# Editing a two-helix minibinder against an IS21 family transposase

The target was an IS21 family transposase from Bacteroides, possibly just one domain of the protein.

Target sequence: MDDCLAKNASKRASGLKKQCMLKKDIHNLLLSRGFSVSYPSVCKYITGIDTQKSRKREEAFIRQYYIPGENCEFDWGEVKLRIHGKLQRFFLAVFTFSHSNGRYAYLFRHQNTLAFMESHRNFFRQVKGVPYVMVYDNMRVAVKDFVGTDKTPTEALSRMCAFYRFDFRFCNARAGWEKGHVERSVEYVRRKAFCMKMDFDSVEEAGKHLQEVCEGLNTQAGSISTLDKVESLAADLAALQPHINEMGCF

Starting binder: MEEIRKILREILIIAFEIYERLFDILVKFLRETGDDDNEIFKRALDIALDISSIVYSIMKILER

The predicted pose of the binder on its target:
């Protein structure tokens, strides 16, 4: 499959779009070589590869227009980890600066109001500041299970925004890039942290591992394209609003 | 007027410290017990949200 996609990319780059293999031709080739794959699966794979390449170029252009420290994206992900040999479900809170693509993540047993509040508190303490705007996919993504309070999810979020002095908005439906990027950020962190290591002696050990992975992703450790990222992340951190406990006595 | 601002600053510091301590206790309770249906826990979380609103209100006054 990848060889056929490389030929199409070459033809497209040289202006030979009419000569590209059709998705059906690729499917028939795979079947003729003895692969057991459905046509919808081939189409999804090809669309995903082409979309990934186009998305990377679009993301590079869009990122240069984000003001450092202004926008930070948030979403929940799920991950299954083996703790003492027992497979358990956990929730991954992921923060991503829109300008630098700097990423921070935290592990929770539950996805509820307190976990949402704790994730933001931990993030703001770790980066020693507060972004001007937090970007959420929707209200249910922000607080999946409204537990332990008689306040509505909107009221709870508004109080947290007021306390830390940030605004919030939801992903722009007309700019599908934001929604896709938020989802891809969660997928990226989950893969980097837990694809090859999912067995731990404790939840605390898993959380420590997650922190080490994210630190490595944000600092040039193991990343070829990180020079611009390190400088961009430093600009994000320098532009943040002061954390409340960094403001001193008022 | 300066006296009012001074007492509001004192209240702000105390409220922020109490909020942080309450938050830590709530996190520890849920981590140790998993009992997110506990009535005292739910009331205490609601109180933490109310304290955060008080902190914000004081900060707004002091910015003027």

The 64-residue binder laid two helices, joined by a loop, against the target. Its hydrophobic side chains covered target Leu114 and Met117 at one end, Phe163 in the middle, and Ile244 and Phe250 at the other end. Its acidic residues formed salt bridges with target Arg121, Arg125, Lys151, Arg159 and Arg165.

All structures and outcomes here came from prediction, not from laboratory measurement. Each candidate carried one binder edit and was compared with the current lead, initially the starting design.

## Candidate 1: Asp46→Gln

Predicted affinity decreased with Asp46→Gln. On the second helix, the aspartate had hydrogen-bonded to target Thr149 and formed a salt bridge with Lys151, despite lying near the like-charged Asp150. The edited binder could not be placed reliably. Losing the bridge may have mattered in this starting design, and the edit was dropped.

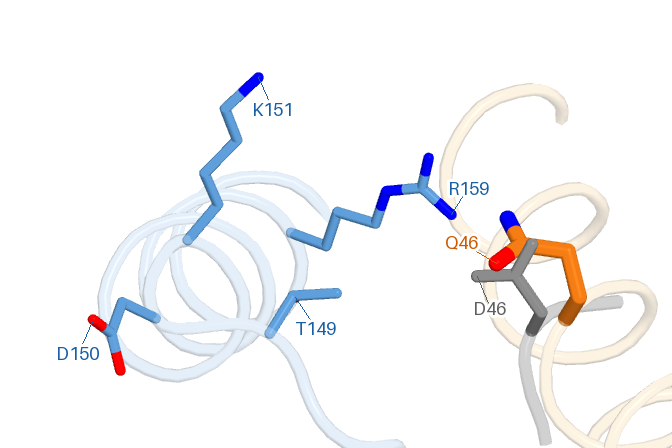
Asp46→Gln near target Thr149, Asp150 and Lys151, with the old side chain gray, the new one orange and target residues blue. In every panel, a dashed line is a polar contact in that particular model; the discussion ignores those that don't recur across predictions.

## Candidate 2: Tyr56→Phe

Tyr56→Phe was predicted to impair binding. The tyrosine, on the second helix, had rested against target Ala162. Phenylalanine removed only the hydroxyl, yet the binder's position became uncertain. The contacts did not explain why, and tyrosine stayed.

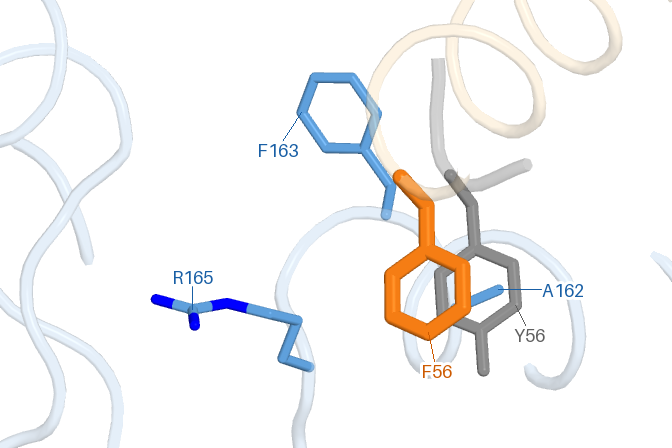
Tyr56→Phe beside target Ala162, Phe163 and Arg165.

## Candidate 3: Glu63→Gln

Glu63→Gln brought a predicted loss. Near the end of the second helix, the glutamate had paired with target Arg165. Glutamine has a similar shape but no charge, so it could not keep that salt bridge, which may explain why no dependable binding arrangement emerged. The edit was discarded.

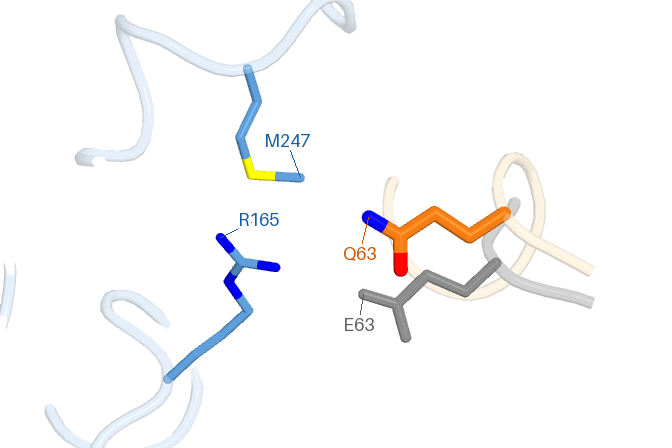
Glu63→Gln with target Arg165 and Met247.

## Candidate 4: Val55→Pro

Val55→Pro was predicted to be harmful. Valine had touched target Phe163 from within the second helix, and the proline version had no trustworthy placement. Proline lacks the backbone NH needed for helical hydrogen bonding, so it probably distorted the helix. The starting design remained the current lead.

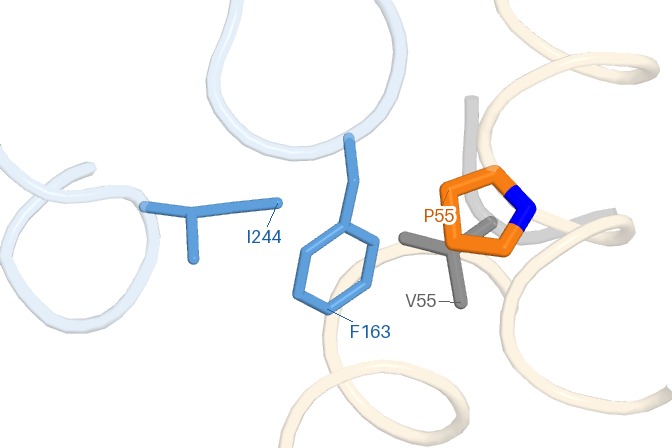
Val55→Pro near target Phe163 and Ile244.

## Candidate 5: Phe16→Tyr

Predicted affinity increased greatly with Phe16→Tyr, and this candidate became the current lead. On the first helix, phenylalanine had contacted target Phe163, Ile244 and Asn245. Tyrosine kept all three and also reached Phe250.

Elsewhere, binder Leu12 met target Cys249, Leu30 met target His110, and Leu49 gained a backbone hydrogen bond to target Arg159, while binder Asp46 lost its bridge to Lys151. The hydroxyl had no evident hydrogen-bond partner, so the benefit may have come from fuller packing and a better seating of the whole binder.

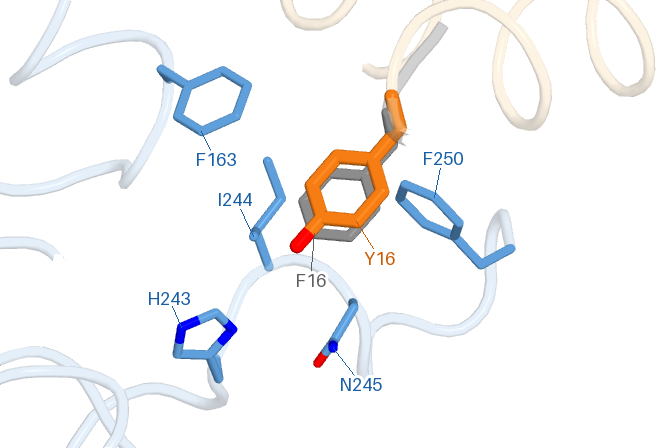
Phe16→Tyr among target Phe163, Ile244, Asn245 and Phe250.

## Candidate 6: Phe41→Tyr

Predicted affinity was about the same with Phe41→Tyr. Both rings lay against target Leu114 from the early part of the second helix. Unlike at position 16, adding a hydroxyl brought no new contact, and the current lead kept phenylalanine.

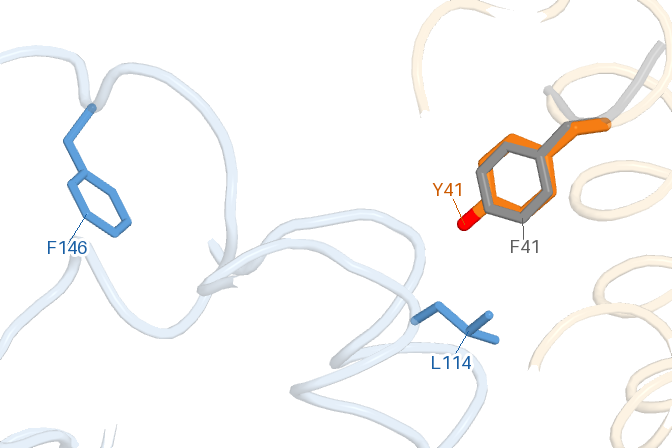
Phe41→Tyr beside target Leu114 and Phe146.

## Candidate 7: Arg43→Asn

Arg43→Asn was predicted to be harmless. In the current lead, this second-helix arginine only grazed target Thr149, and the shorter asparagine had no lasting partner. The position apparently contributed little, and the edit was not adopted.

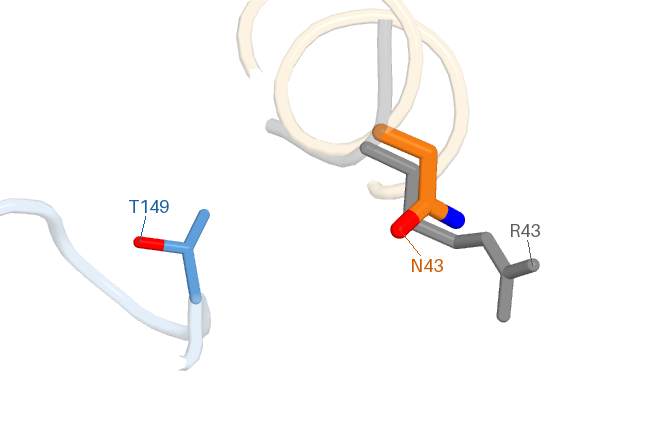
Arg43→Asn near target Thr149.

## Candidate 8: Asp36→Pro

Predicted affinity was lower with Asp36→Pro. In the current lead, this loop aspartate hydrogen-bonded to target Asn112. Proline instead touched Val147, and binder Arg43 gained a salt bridge with target Asp150. These contacts seemingly did not make up for the lost hydrogen bond or a stiffer loop, so aspartate was retained.

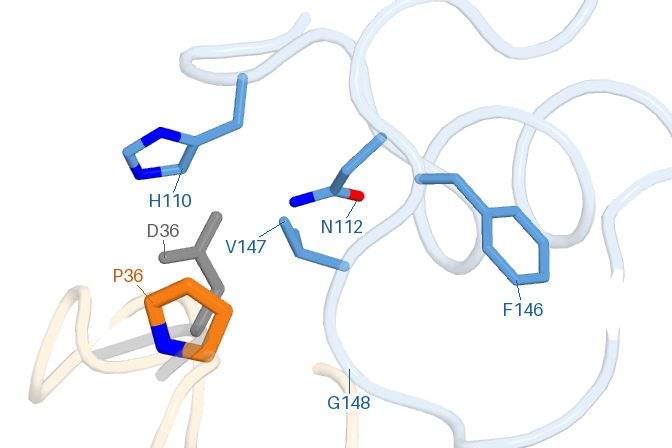
Asp36→Pro near target Asn112, Val147 and Gly148.

## Candidate 9: Leu49→His

Leu49→His caused a large predicted loss. Midway along the second helix, leucine had nestled among target Met117, Lys151, Ala156 and Arg159, with a backbone hydrogen bond to the last. With histidine, the complex could not be modelled with confidence. A rigid, polar ring probably fitted poorly among the methionine, the alanine and the carbon stems of the basic residues. Leucine stayed.

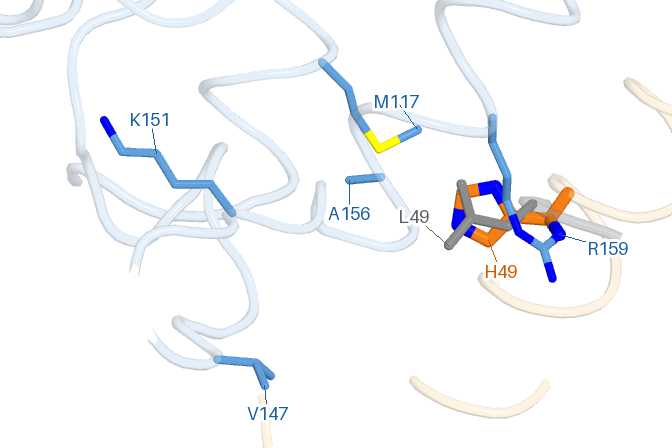
Leu49→His among target Met117, Lys151, Ala156 and Arg159.

## Candidate 10: Met59→Gln

Met59→Gln left predicted affinity essentially unchanged. Late in the second helix, methionine had contacted target Ile244, Met247 and Cys249. Glutamine, similar in length but polar, lost only Met247, while binder Arg9 picked up a contact with Cys249 and Tyr56 one with target Arg165. These shifts may have balanced out, and the current lead stood.

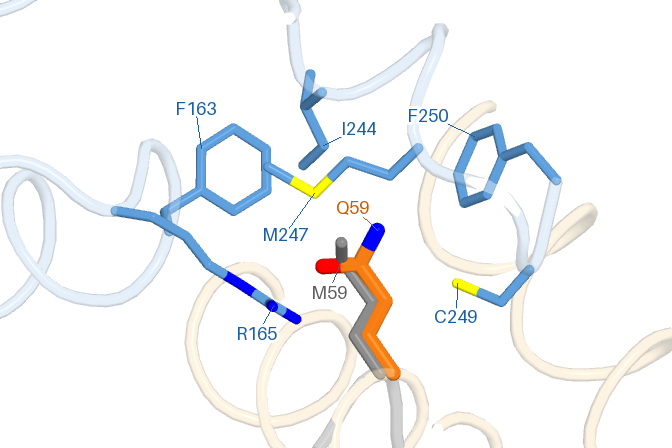
Met59→Gln beside target Ile244, Met247 and Cys249.

## Candidate 11: Leu30→Met

Leu30→Met was predicted to improve binding and was carried forward, joining Tyr16 in the current lead. Both side chains touched target His110 and Leu114 from the end of the first helix. The longer, more flexible methionine may have fitted that surface more closely, though the unchanged partners left the reason open.

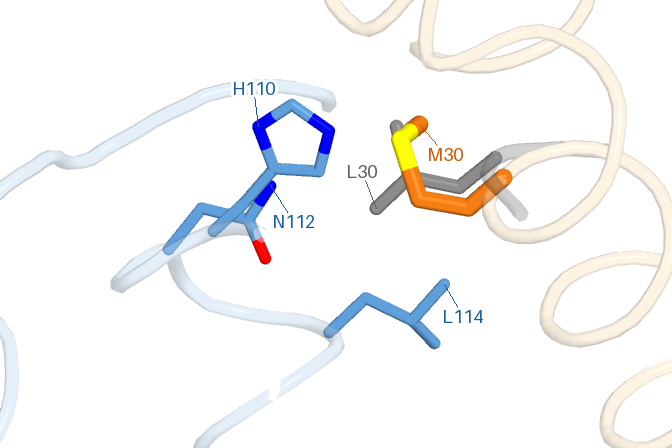
Leu30→Met near target His110, Asn112 and Leu114.

## Candidate 12: Leu12→Arg

Predicted affinity fell with Leu12→Arg. From the first helix, leucine had covered target Cys249 and Phe250, whereas arginine made no persistent contact. Binder Tyr16 gained a hydrogen bond to target Asn245, but Arg9 lost its hydrogen bond to the Cys249 backbone, and Met59 lost target Met247 and Cys249. A charged residue on this nonpolar patch seemed to loosen its neighbors too, and the edit was dropped.

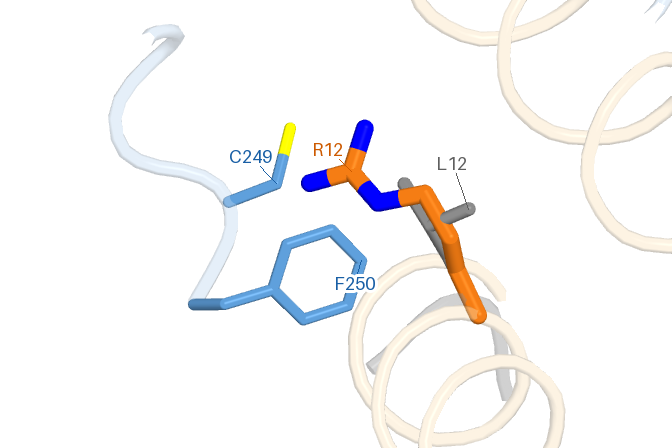
Leu12→Arg beside target Cys249 and Phe250.

## Candidate 13: Asp46→Lys

Asp46→Lys made little difference to predicted affinity. Aspartate, by now without its bridge to target Lys151, sat near the like-charged Asp150. Lysine formed a salt bridge with target Glu155 but approached the positive Arg159, trading one repulsion for another. Binder Glu20 gained a backbone hydrogen bond to target Arg121 and Leu49 reached Glu155, while Leu45 lost target Thr113. This mixed-charge surface apparently accepted either sign, and aspartate was kept.

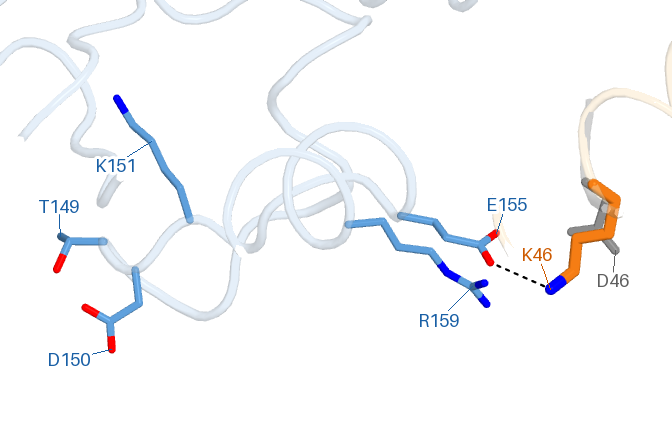
Asp46→Lys among target Asp150, Lys151, Glu155 and Arg159.

## Candidate 14: Lys42→Leu

Lys42→Leu was predicted to be neutral. The second-helix lysine had leaned on target Gly148, while leucine only brushed Val147 and Gly148, and binder Met59 lost target Phe250. Lysine had no salt bridge to give up, which may explain the tolerance. The current lead was unchanged.

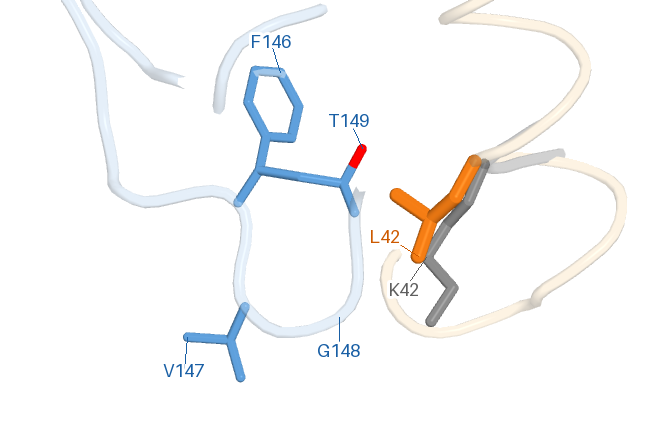
Lys42→Leu alongside target Val147 and Gly148.

## Candidate 15: Glu20→Tyr

Predicted affinity decreased sharply with Glu20→Tyr. On the first helix, glutamate had bridged both target Arg121 and Arg125. Tyrosine touched Arg121, Phe163, Asn245 and Glu246 and hydrogen-bonded to the Ile244 backbone. Binder Met59 gained target Arg165, but Leu12 lost Cys249 and Phe250, and Arg9 lost its hydrogen bond to Cys249. The new contacts apparently could not replace the charge pairing and the disturbed packing, so glutamate stayed.

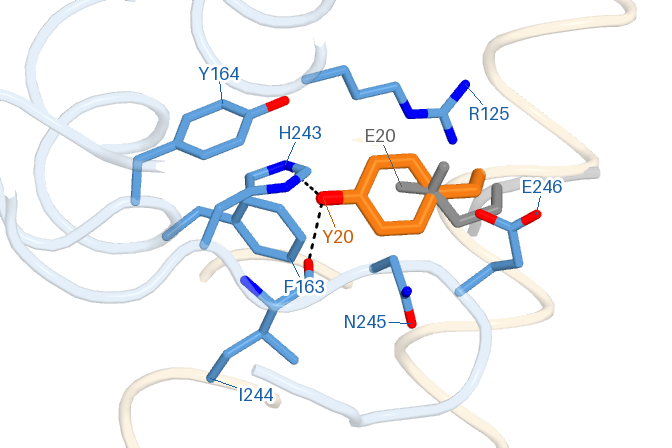
Glu20→Tyr near target Arg125, Phe163, Ile244, Asn245 and Glu246.

## Candidate 16: Tyr19→Leu

Tyr19→Leu was predicted to be very harmful. The first-helix tyrosine had lain against target Phe163, and with leucine the binder found no convincing position. Leucine is hydrophobic but smaller and not flat, suggesting that this site needed the ring's reach or shape. The edit was not kept.

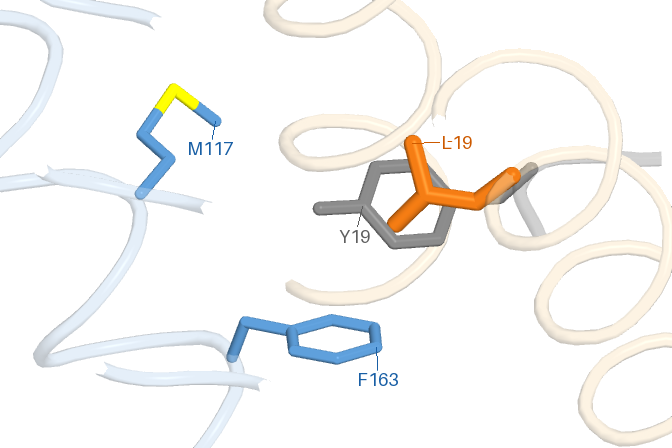
Tyr19→Leu with target Met117 and Phe163.

## The best design

The best design combined Phe16→Tyr/Leu30→Met. Its interface was modelled with confidence, and its predicted affinity was much higher than that of the starting design.

Final binder: MEEIRKILREILIIAYEIYERLFDILVKFMRETGDDDNEIFKRALDIALDISSIVYSIMKILER

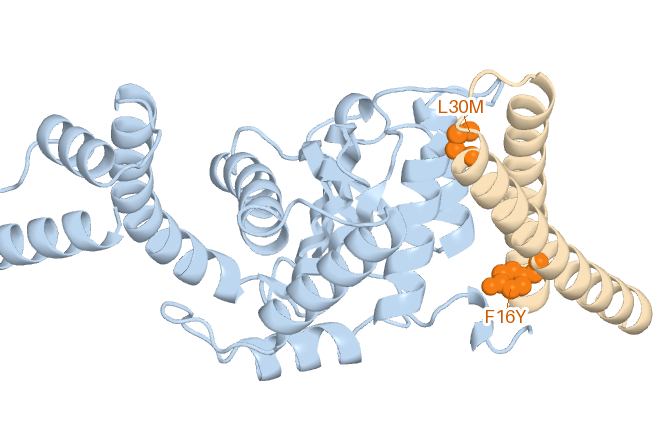
The whole final complex, with the target pale blue, the binder pale orange and the side chains that differ from the start as orange spheres.

## What this target wants

The predictions favor a hydrophobic core edged with complementary charges. Around target Phe163, Ile244 and Phe250, they favor tyrosine at binder positions 16 and 19, with nonpolar Leu12 covering Cys249 and Phe250. Leu49 suits the site between target Met117 and Ala156, and Met30 suits the His110 and Leu114 surface. Binder Phe23, Val27 and Leu45 also cover the Leu114 and Met117 region, but were not edited.

Among the charges, the predictions favor an acid at binder position 20, facing target Arg121 and Arg125. Binder Asp24, Arg31 and Asp50 make further, untested salt bridges. Keeping Asp36 and Tyr56 is also favored, as is Glu63, although its bridge was absent from the final model.

Positions 41, 42, 43 and 59 tolerated the edits tried, while position 46 accepted lysine in a later lead but not glutamine at the start. The predictions argue against proline at 36 or 55, a charged or polar residue at 12 or 49, shrinking the ring at 19, and trading Glu20's salt bridges for aromatic bulk.